Mutations in a minibinder designed against ribosomal protein eS24

The target was small ribosomal subunit protein eS24, or possibly one domain of it, from unclassified Candidatus Bathyarchaeota.

Target sequence: MELKHVTYRYNPLLERKEVYFEIDHSDVGSTPKRAEVRKLLAEHFGVEVGKVIVRKIETTTGTMVTRGEAHIYDSVEMAMFVEPDYILKRNQVITEEGEKAEEASEG

Starting binder sequence: DEEEFFEILEEFIDTAYRASRRFVRDIRRNGGRRSAEARKKRRLFRRRMRELFRRLRRYIREFEEAQQ

Here is the predicted structure of the unmutated complex.
């Protein structure tokens, strides 16, 4: 799967990139999982995956193209303050109990 | 540009409003004014909101100065 048409606007008040993107997933045929989208965006922007919050993903019926919106924060702390818990849970930023999840690290 | 300024401002206001509404709901649901956890949450929220509104004032001032 491949990122296409990535655009963004930087919001200096919230210290985040407000991103619009498309994914061509014709090679796998199924809608990308949120975790996969987070990794693609993190690689594209050269940031830690923990700072990437995918807001929504929509696949156009009859196509292998998914459109989406994401916020990429300068800090995880700002994301945790402004984003609702259900979004944070979907993006594995917080646990079911609302605590900050640890990111895997290679050291 | 002026359109981007107003779009950024509107997004900030909407986001701050929603965060405040969630905070109030959380305080009401948990009820405990005397719990250490509740007091910590209130202090953190005040600190964050003060910071955000300080950024807002600066952002508006910088835009007004750029229009002169």
């Amino acid at each position: 799967m491949e990122l296409k048409h990535v655009t963004y606007r930087y919001n200096p008040l919230l210290e985040r990139k407000e991103v619009y993107f498309e994914i061509d997933h014709s090679d796998v045929g199924s809608t990308p999982k949120r975790a996969e989208v987070r990794k693609l965006l993190a690689e594209h922007f050269g940031v830690e995956v923990g700072k990437v919050i995918v807001r929504k993903i929509e696949t156009t019926t009859g196509t292998m193209v998914t459109r989406g919106e994401a916020h990429i924060y300068d800090s995880v702390e700002m994301a945790m303050f402004v984003e609702p818990d259900y979004i944070l849970k979907r993006n594995q930023v917080i646990t079911e109990e609302g605590e900050k999840a640890e990111e895997a690290s290679e050291g | 540009d002026e359109e981007e300024f107003f779009e950024i401002l509107e997004e900030f206001i909407d986001t701050a409003y929603r965060a405040s509404r969630r905070f109030v709901r959380d305080i009401r649901r948990n009820g405990g004014r005397r719990s250490a956890e509740a007091r910590k949450k209130r202090r953190l929220f005040r600190r964050r909101m003060r910071e955000l509104f300080r950024r807002l004032r600066r952002y508006i001032r910088e835009f007004e100065e750029a229009q002169q």

All structures and outcomes here were computed, and none was measured.

Trial 1. Arg22Ser/Met49Phe ranked lower than the starting design, which remained the incumbent. Arg22, in the binder's first helix, had hydrogen-bonded to the backbone of target Val82 and rested against Pro84. Serine made no lasting contact, probably because it was too short. In the second helix, Phe49 met target Phe81 as methionine had. The two effects were not separated.

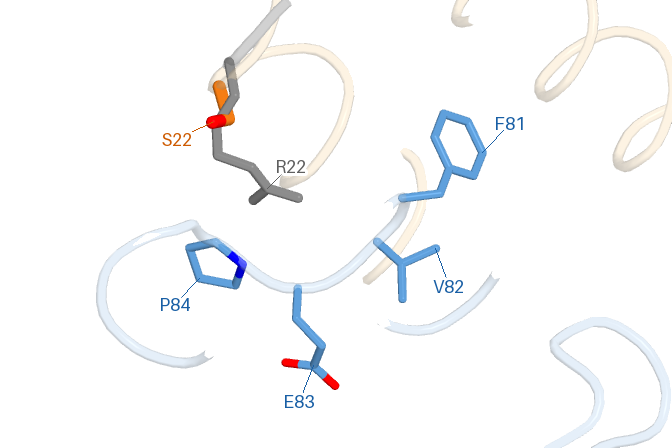
Arg22Ser, with the old side chain in gray, the new one in orange, and target Phe81, Val82, Glu83 and Pro84 in blue. Throughout, dashed lines are the polar contacts of just the one model drawn; only those that persist from model to model count as bonds in the text.

Trial 2. With Thr15Ala/Arg48Ile, predicted affinity rose, and both mutations were carried forward. Ala15, in the first helix, kept threonine's contacts with target Leu14 and Val82. Ile48, in the second, retained target Phe81 and added Glu77. Binder Ala19 also reached Phe81, and binder Arg47 formed a salt bridge with Glu77. Less polar side chains may have suited this largely hydrophobic surface, but neither mutation could be credited alone.

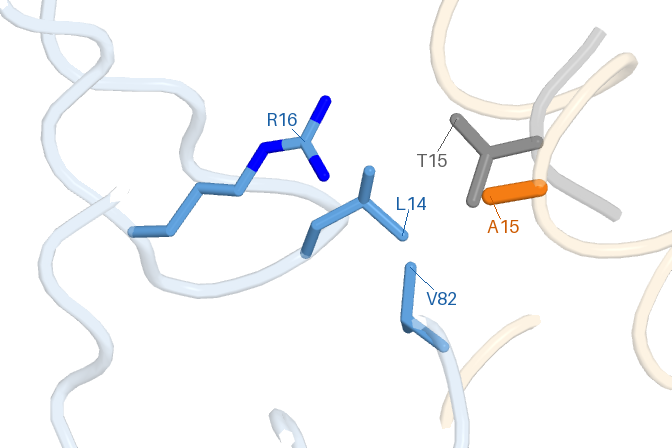
Thr15Ala with target Leu14, Arg16 and Val82.

Trial 3. Ala15Leu scored far below the incumbent and was discarded. Leucine still touched target Leu14 and Val82, but other contacts shifted: binder Glu11 and Leu56 gained partners, while binder Ile8 lost target Asn11 and binder Leu52 lost target Phe81. This suggested that a bulky residue at position 15 altered how both helices sat on the target.

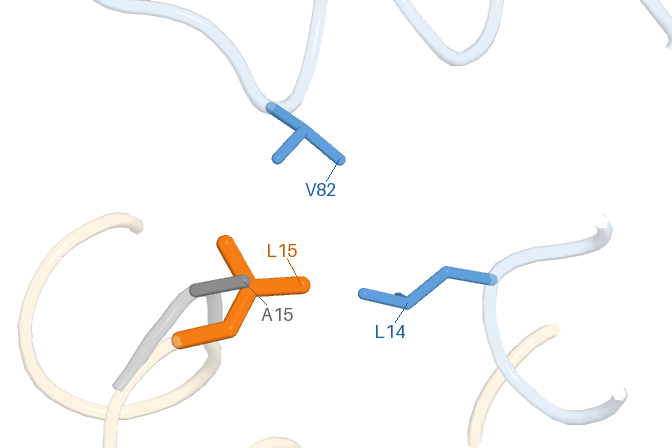
Ala15Leu with target Leu14 and Val82.

Trial 4. The predicted effect of Glu7Asp/Glu11Tyr, both in the first helix, was negative, and the incumbent stood. Asp7 preserved the salt bridge with target Arg9. Glu11 had paired with target Arg16 while lying near the like-charged Glu18; tyrosine gave up that pairing and lay against Glu18. Binder Glu51 also came close to target Glu15, a possible repulsion. The aromatic ring may have fitted poorly among these charged residues.

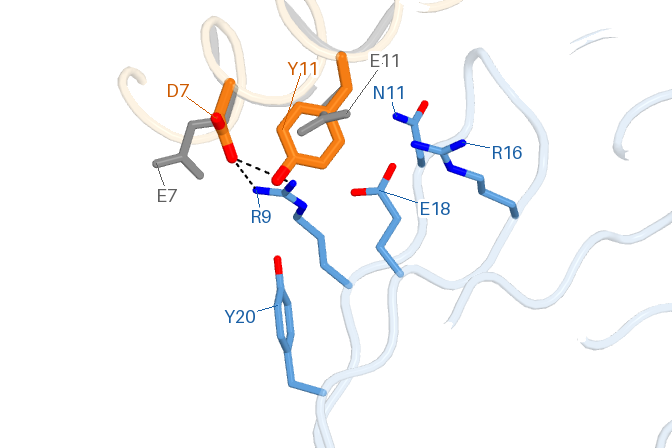
Glu11Tyr and Glu7Asp with target Arg9, Asn11, Arg16, Glu18 and Tyr20.

Trial 5. Arg22Val/Leu52Tyr was far less likely to bind, by the model, and was dropped. In the incumbent, Arg22 hydrogen-bonded to the target backbone at Phe81 and Val82, and Leu52, in the second helix, lay against target Met78 and Phe81. The mutant could not be placed reliably, so its contacts were unknown. Valine's side chain cannot donate hydrogen bonds, and tyrosine may have been too large for its site.

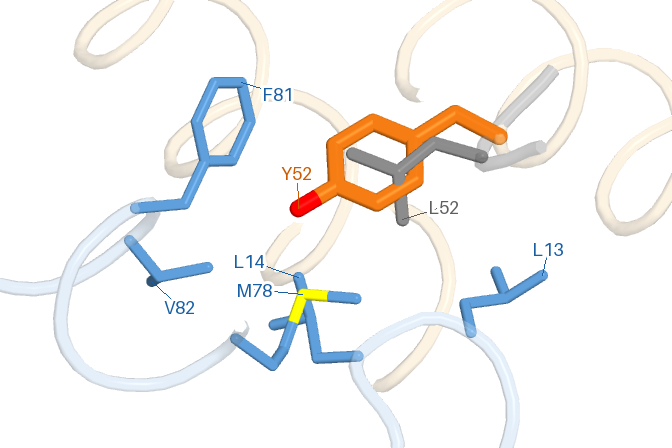
Leu52Tyr with target Leu13, Leu14, Met78, Phe81 and Val82.

Trial 6. Arg22Lys/Leu52Met ranked higher and became the incumbent. Lys22 hydrogen-bonded to the target backbone at Met80 and Glu83, replacing arginine's bonds to Phe81 and Val82, and added a salt bridge with Asp85. Met52 kept leucine's partners, target Met78 and Phe81. Target Pro12 gained a backbone hydrogen bond from binder Arg55 but lost contact with binder Ile8. The new charge pair was a plausible source of the gain, although methionine's flexibility may also have helped.

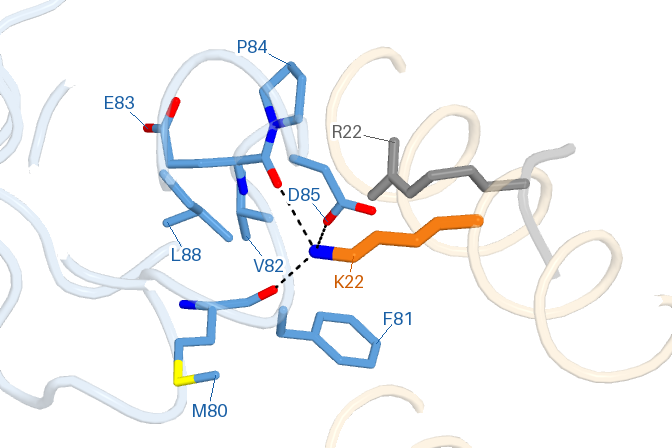
Arg22Lys with target residues including Met80, Phe81, Val82, Glu83 and Asp85.

Trial 7. With Lys22Glu/Arg55Met, predicted affinity fell sharply, and neither mutation was kept. Glu22 lost the backbone hydrogen bonds and put a negative charge beside target Asp85. Arg55, in the second helix, had bonded to the backbone of target Pro12 and Leu13 and paired with Glu15, whereas methionine only grazed Pro12 and Leu13. Each mutation removed a positive charge facing an acidic residue, so both probably contributed.

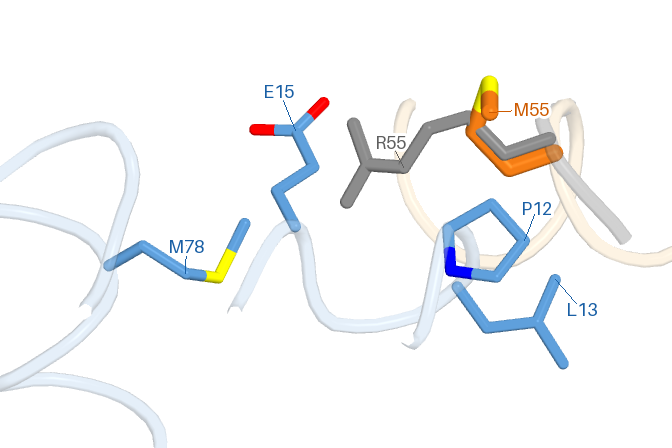
Arg55Met with target Pro12, Leu13, Glu15 and Met78.

Trial 8. Glu7Asp/Arg21Gln scored about level with the incumbent, which was retained. The shorter Asp7 still formed a salt bridge with target Arg9, and binder position 21 had no stable contact before or after. This tolerance of aspartate pointed to Glu11Tyr as the likelier cause of the decline in trial 4, although the incumbent had since changed.

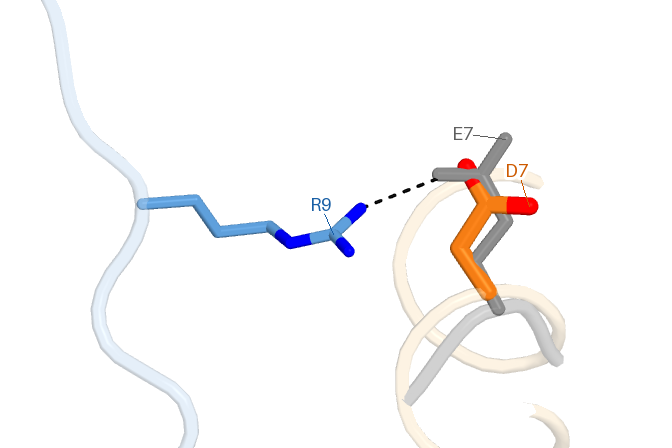
Glu7Asp with target Arg9.

Trial 9. Leu44His, in the second helix, left predicted affinity essentially unchanged and was not adopted. Leucine had leaned against target Glu77, and histidine hydrogen-bonded to it instead. Such a bond competes with water, which may explain why the exchange brought no net benefit.

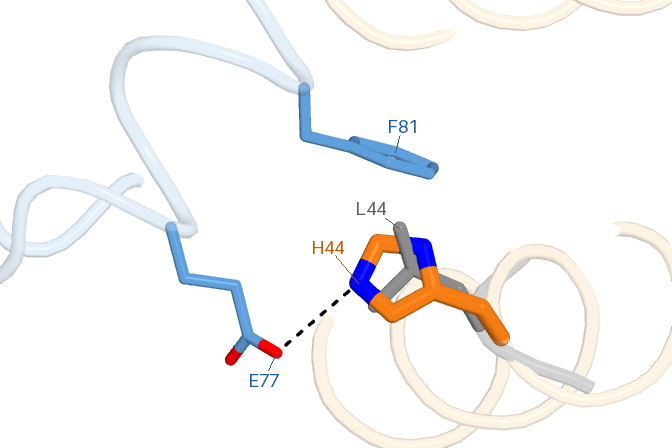
Leu44His with target Glu77 and Phe81.

Trial 10. Arg18Thr, in the first helix, scored above the incumbent and replaced it. Both side chains contacted target Pro84, and the only addition was packing between binder Glu11 and target Glu18. The gain belonged to this single mutation, but the contacts did not clearly explain it. A compact side chain may have been easier to accommodate beside the proline ring.

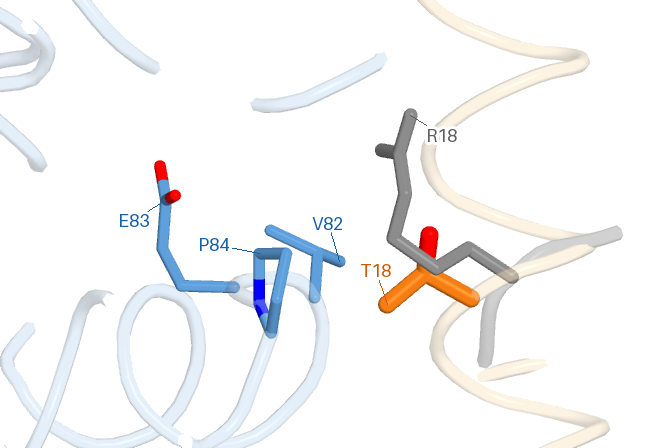
Arg18Thr with target Val82, Glu83 and Pro84.

Trial 11. The predicted effect of Ile8Val was neutral, so isoleucine stayed. From the first helix, Ile8 had touched target Arg9, Asn11 and Leu13, while valine, one carbon smaller, reached only Leu13. The two lost contacts apparently contributed little.

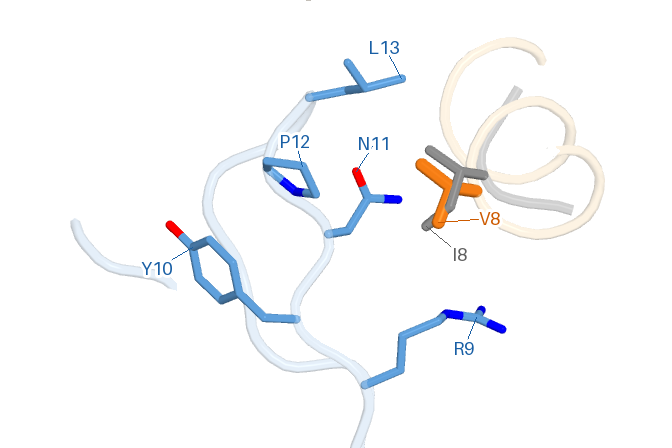
Ile8Val with target Arg9, Tyr10, Asn11, Pro12 and Leu13.

Trial 12. Phe12Val/Phe45Leu ranked far lower than the incumbent and was rejected. Val12, in the first helix, kept target Leu13 and added Leu14, but Leu45, in the second, retained only a glancing contact with target Phe81. Among other shifts, Phe81 lost binder Ala19 and gained binder Leu44. The smaller side chains probably covered the hydrophobic surface less well, though the loss could not be assigned to either ring.

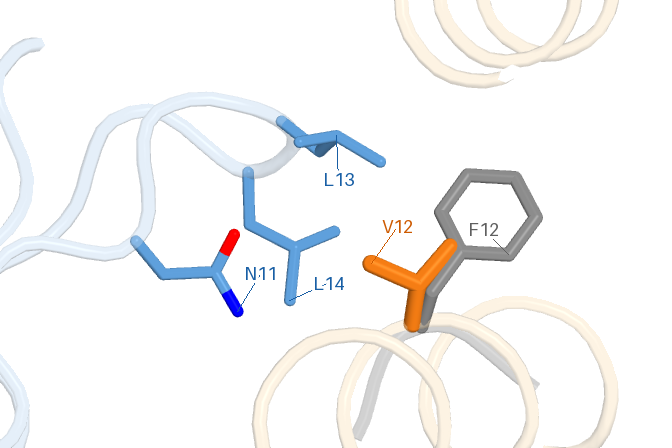
Phe12Val with target Asn11, Leu13 and Leu14.

Trial 13. Ile48Asn/Tyr59Arg, both in the second helix, was about as likely to bind as the incumbent, by the model, and was set aside. Ile48 had contacted target Glu77, Met78 and Phe81, of which asparagine kept only Phe81. Arg59 held target Leu13 but lost Pro12, and binder Ile8 gained a backbone hydrogen bond to target Asn11. Unless opposing effects cancelled, neither position strictly required a hydrophobic residue.

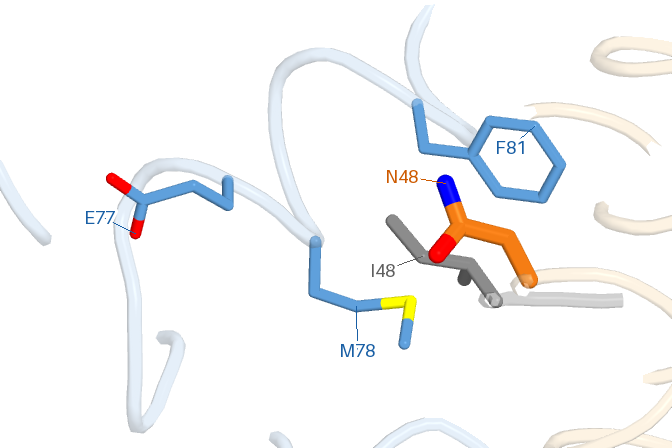
Ile48Asn with target Glu77, Met78 and Phe81.

Trial 14. Glu37Ala/Glu65Arg ranked alongside the incumbent and did not displace it. Neither second-helix position engaged the target consistently in either design. Making the binder more positive away from the interface thus appeared to matter little.

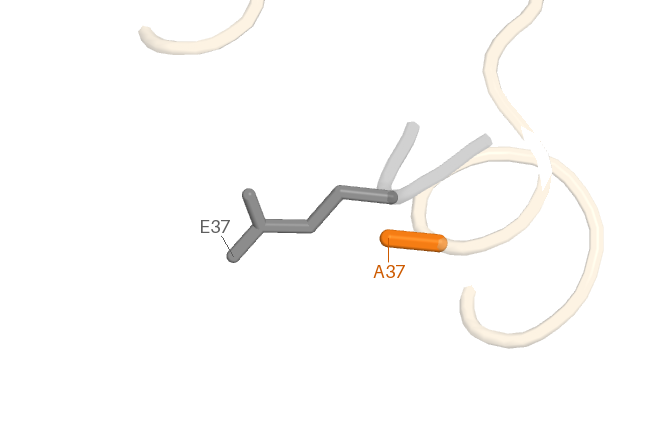
Glu37Ala, with no target residue near enough to be drawn.

Trial 15. Leu9Ile/Ala15Leu had a strongly negative predicted effect, and the incumbent stood. In the first helix, Leu9 had only brushed target Leu13, while Ala15 sat against target Leu14 and Val82. The model found no dependable arrangement for the mutant complex. Given trial 3, crowding by Leu15 was the likely cause, although a contribution from Ile9 was not excluded.

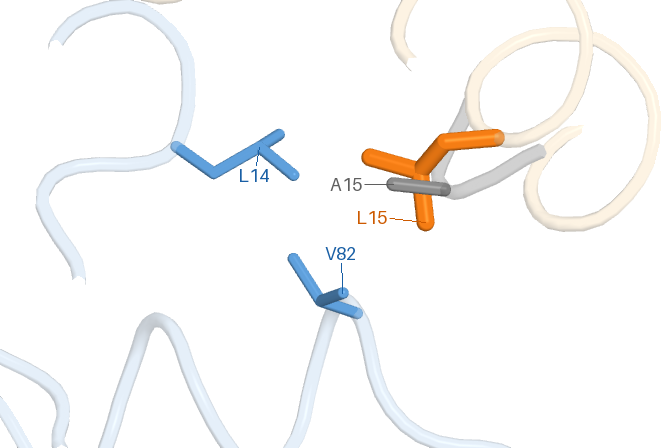
Ala15Leu with target Leu14 and Val82.

Trial 16. With Glu11Met/Tyr59His, predicted affinity held roughly steady, and the pair was not carried forward. Met11 still touched target Glu18 but shed both the salt bridge to Arg16 and the like-charge encounter with Glu18, changes that may have offset each other. His59 kept target Leu13 and lost Pro12. Loss of the Arg16 bridge alone therefore seemed unlikely to explain trial 4.

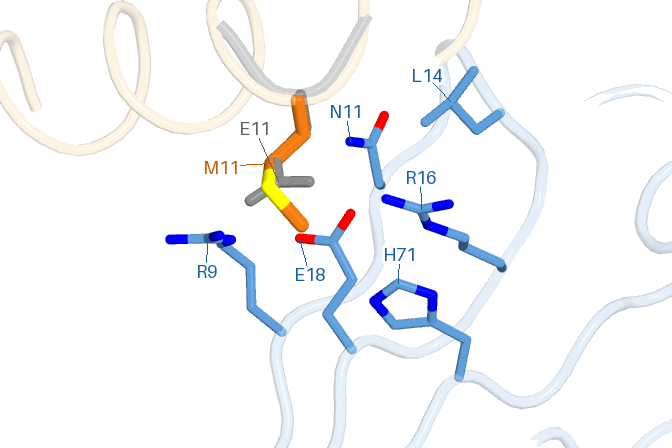
Glu11Met with target residues including Asn11, Leu14, Arg16 and Glu18.

Trial 17. Ile8Asn scored about the same as the incumbent, which remained in place. Asparagine lost isoleucine's contacts with target Arg9 and Leu13, but stayed against Asn11 and made a backbone hydrogen bond to it. Binder Leu56 picked up target Leu13, while binder Arg55 lost its bond to target Pro12. As in trial 11, position 8 appeared permissive.

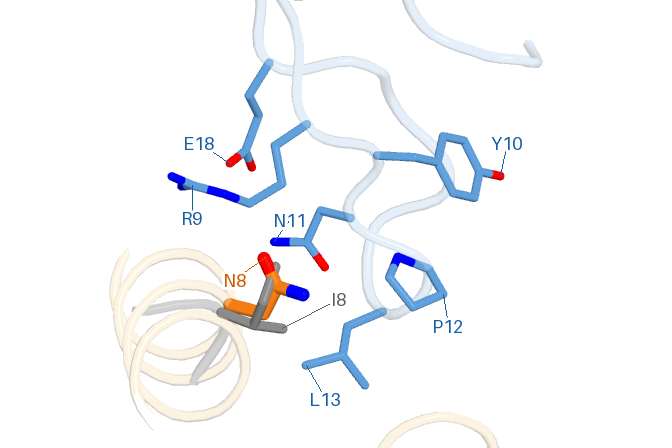
Ile8Asn with target residues including Arg9, Asn11, Pro12 and Leu13.

The best design was the incumbent from trial 10, carrying Thr15Ala/Arg18Thr/Arg22Lys/Arg48Ile/Leu52Met. It ranked far higher than the starting design, and its interface was predicted with confidence.

Final binder sequence: DEEEFFEILEEFIDAAYTASRKFVRDIRRNGGRRSAEARKKRRLFRRIMREMFRRLRRYIREFEEAQQ

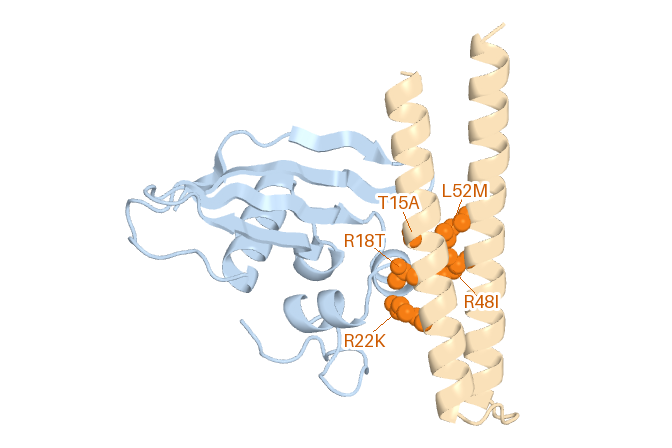
The whole final complex, with the target in pale blue, the binder in pale orange and the side chains that differ from the start as orange spheres.

The predictions favored a binder that covered the target's hydrophobic Leu13, Leu14, Met78, Phe81 and Val82. Binder Phe12 lay against Leu13, while binder Ala19, Phe45, Ile48, Met49 and Met52 gathered around Phe81. The preferred side chains were a small alanine at position 15, threonine over arginine at 18, and a non-aromatic hydrophobic residue at 52. Two positive hydrogen-bond donors, binder Lys22 and Arg55, each engaged both the target's backbone and one of its acids, Asp85 and Glu15 respectively. Apart from those at 15 and 18, these preferences rested on paired mutations.

Binder positions 7, 8, 11, 44, 48 and 59 tolerated at least one replacement, as did the non-contacting 21, 37 and 65. The predictions argued against bulk at 15, short or acidic residues at 22, removing the charges at 22 and 55 together, shrinking both Phe12 and Phe45, and, less certainly, tyrosine at 11 or 52.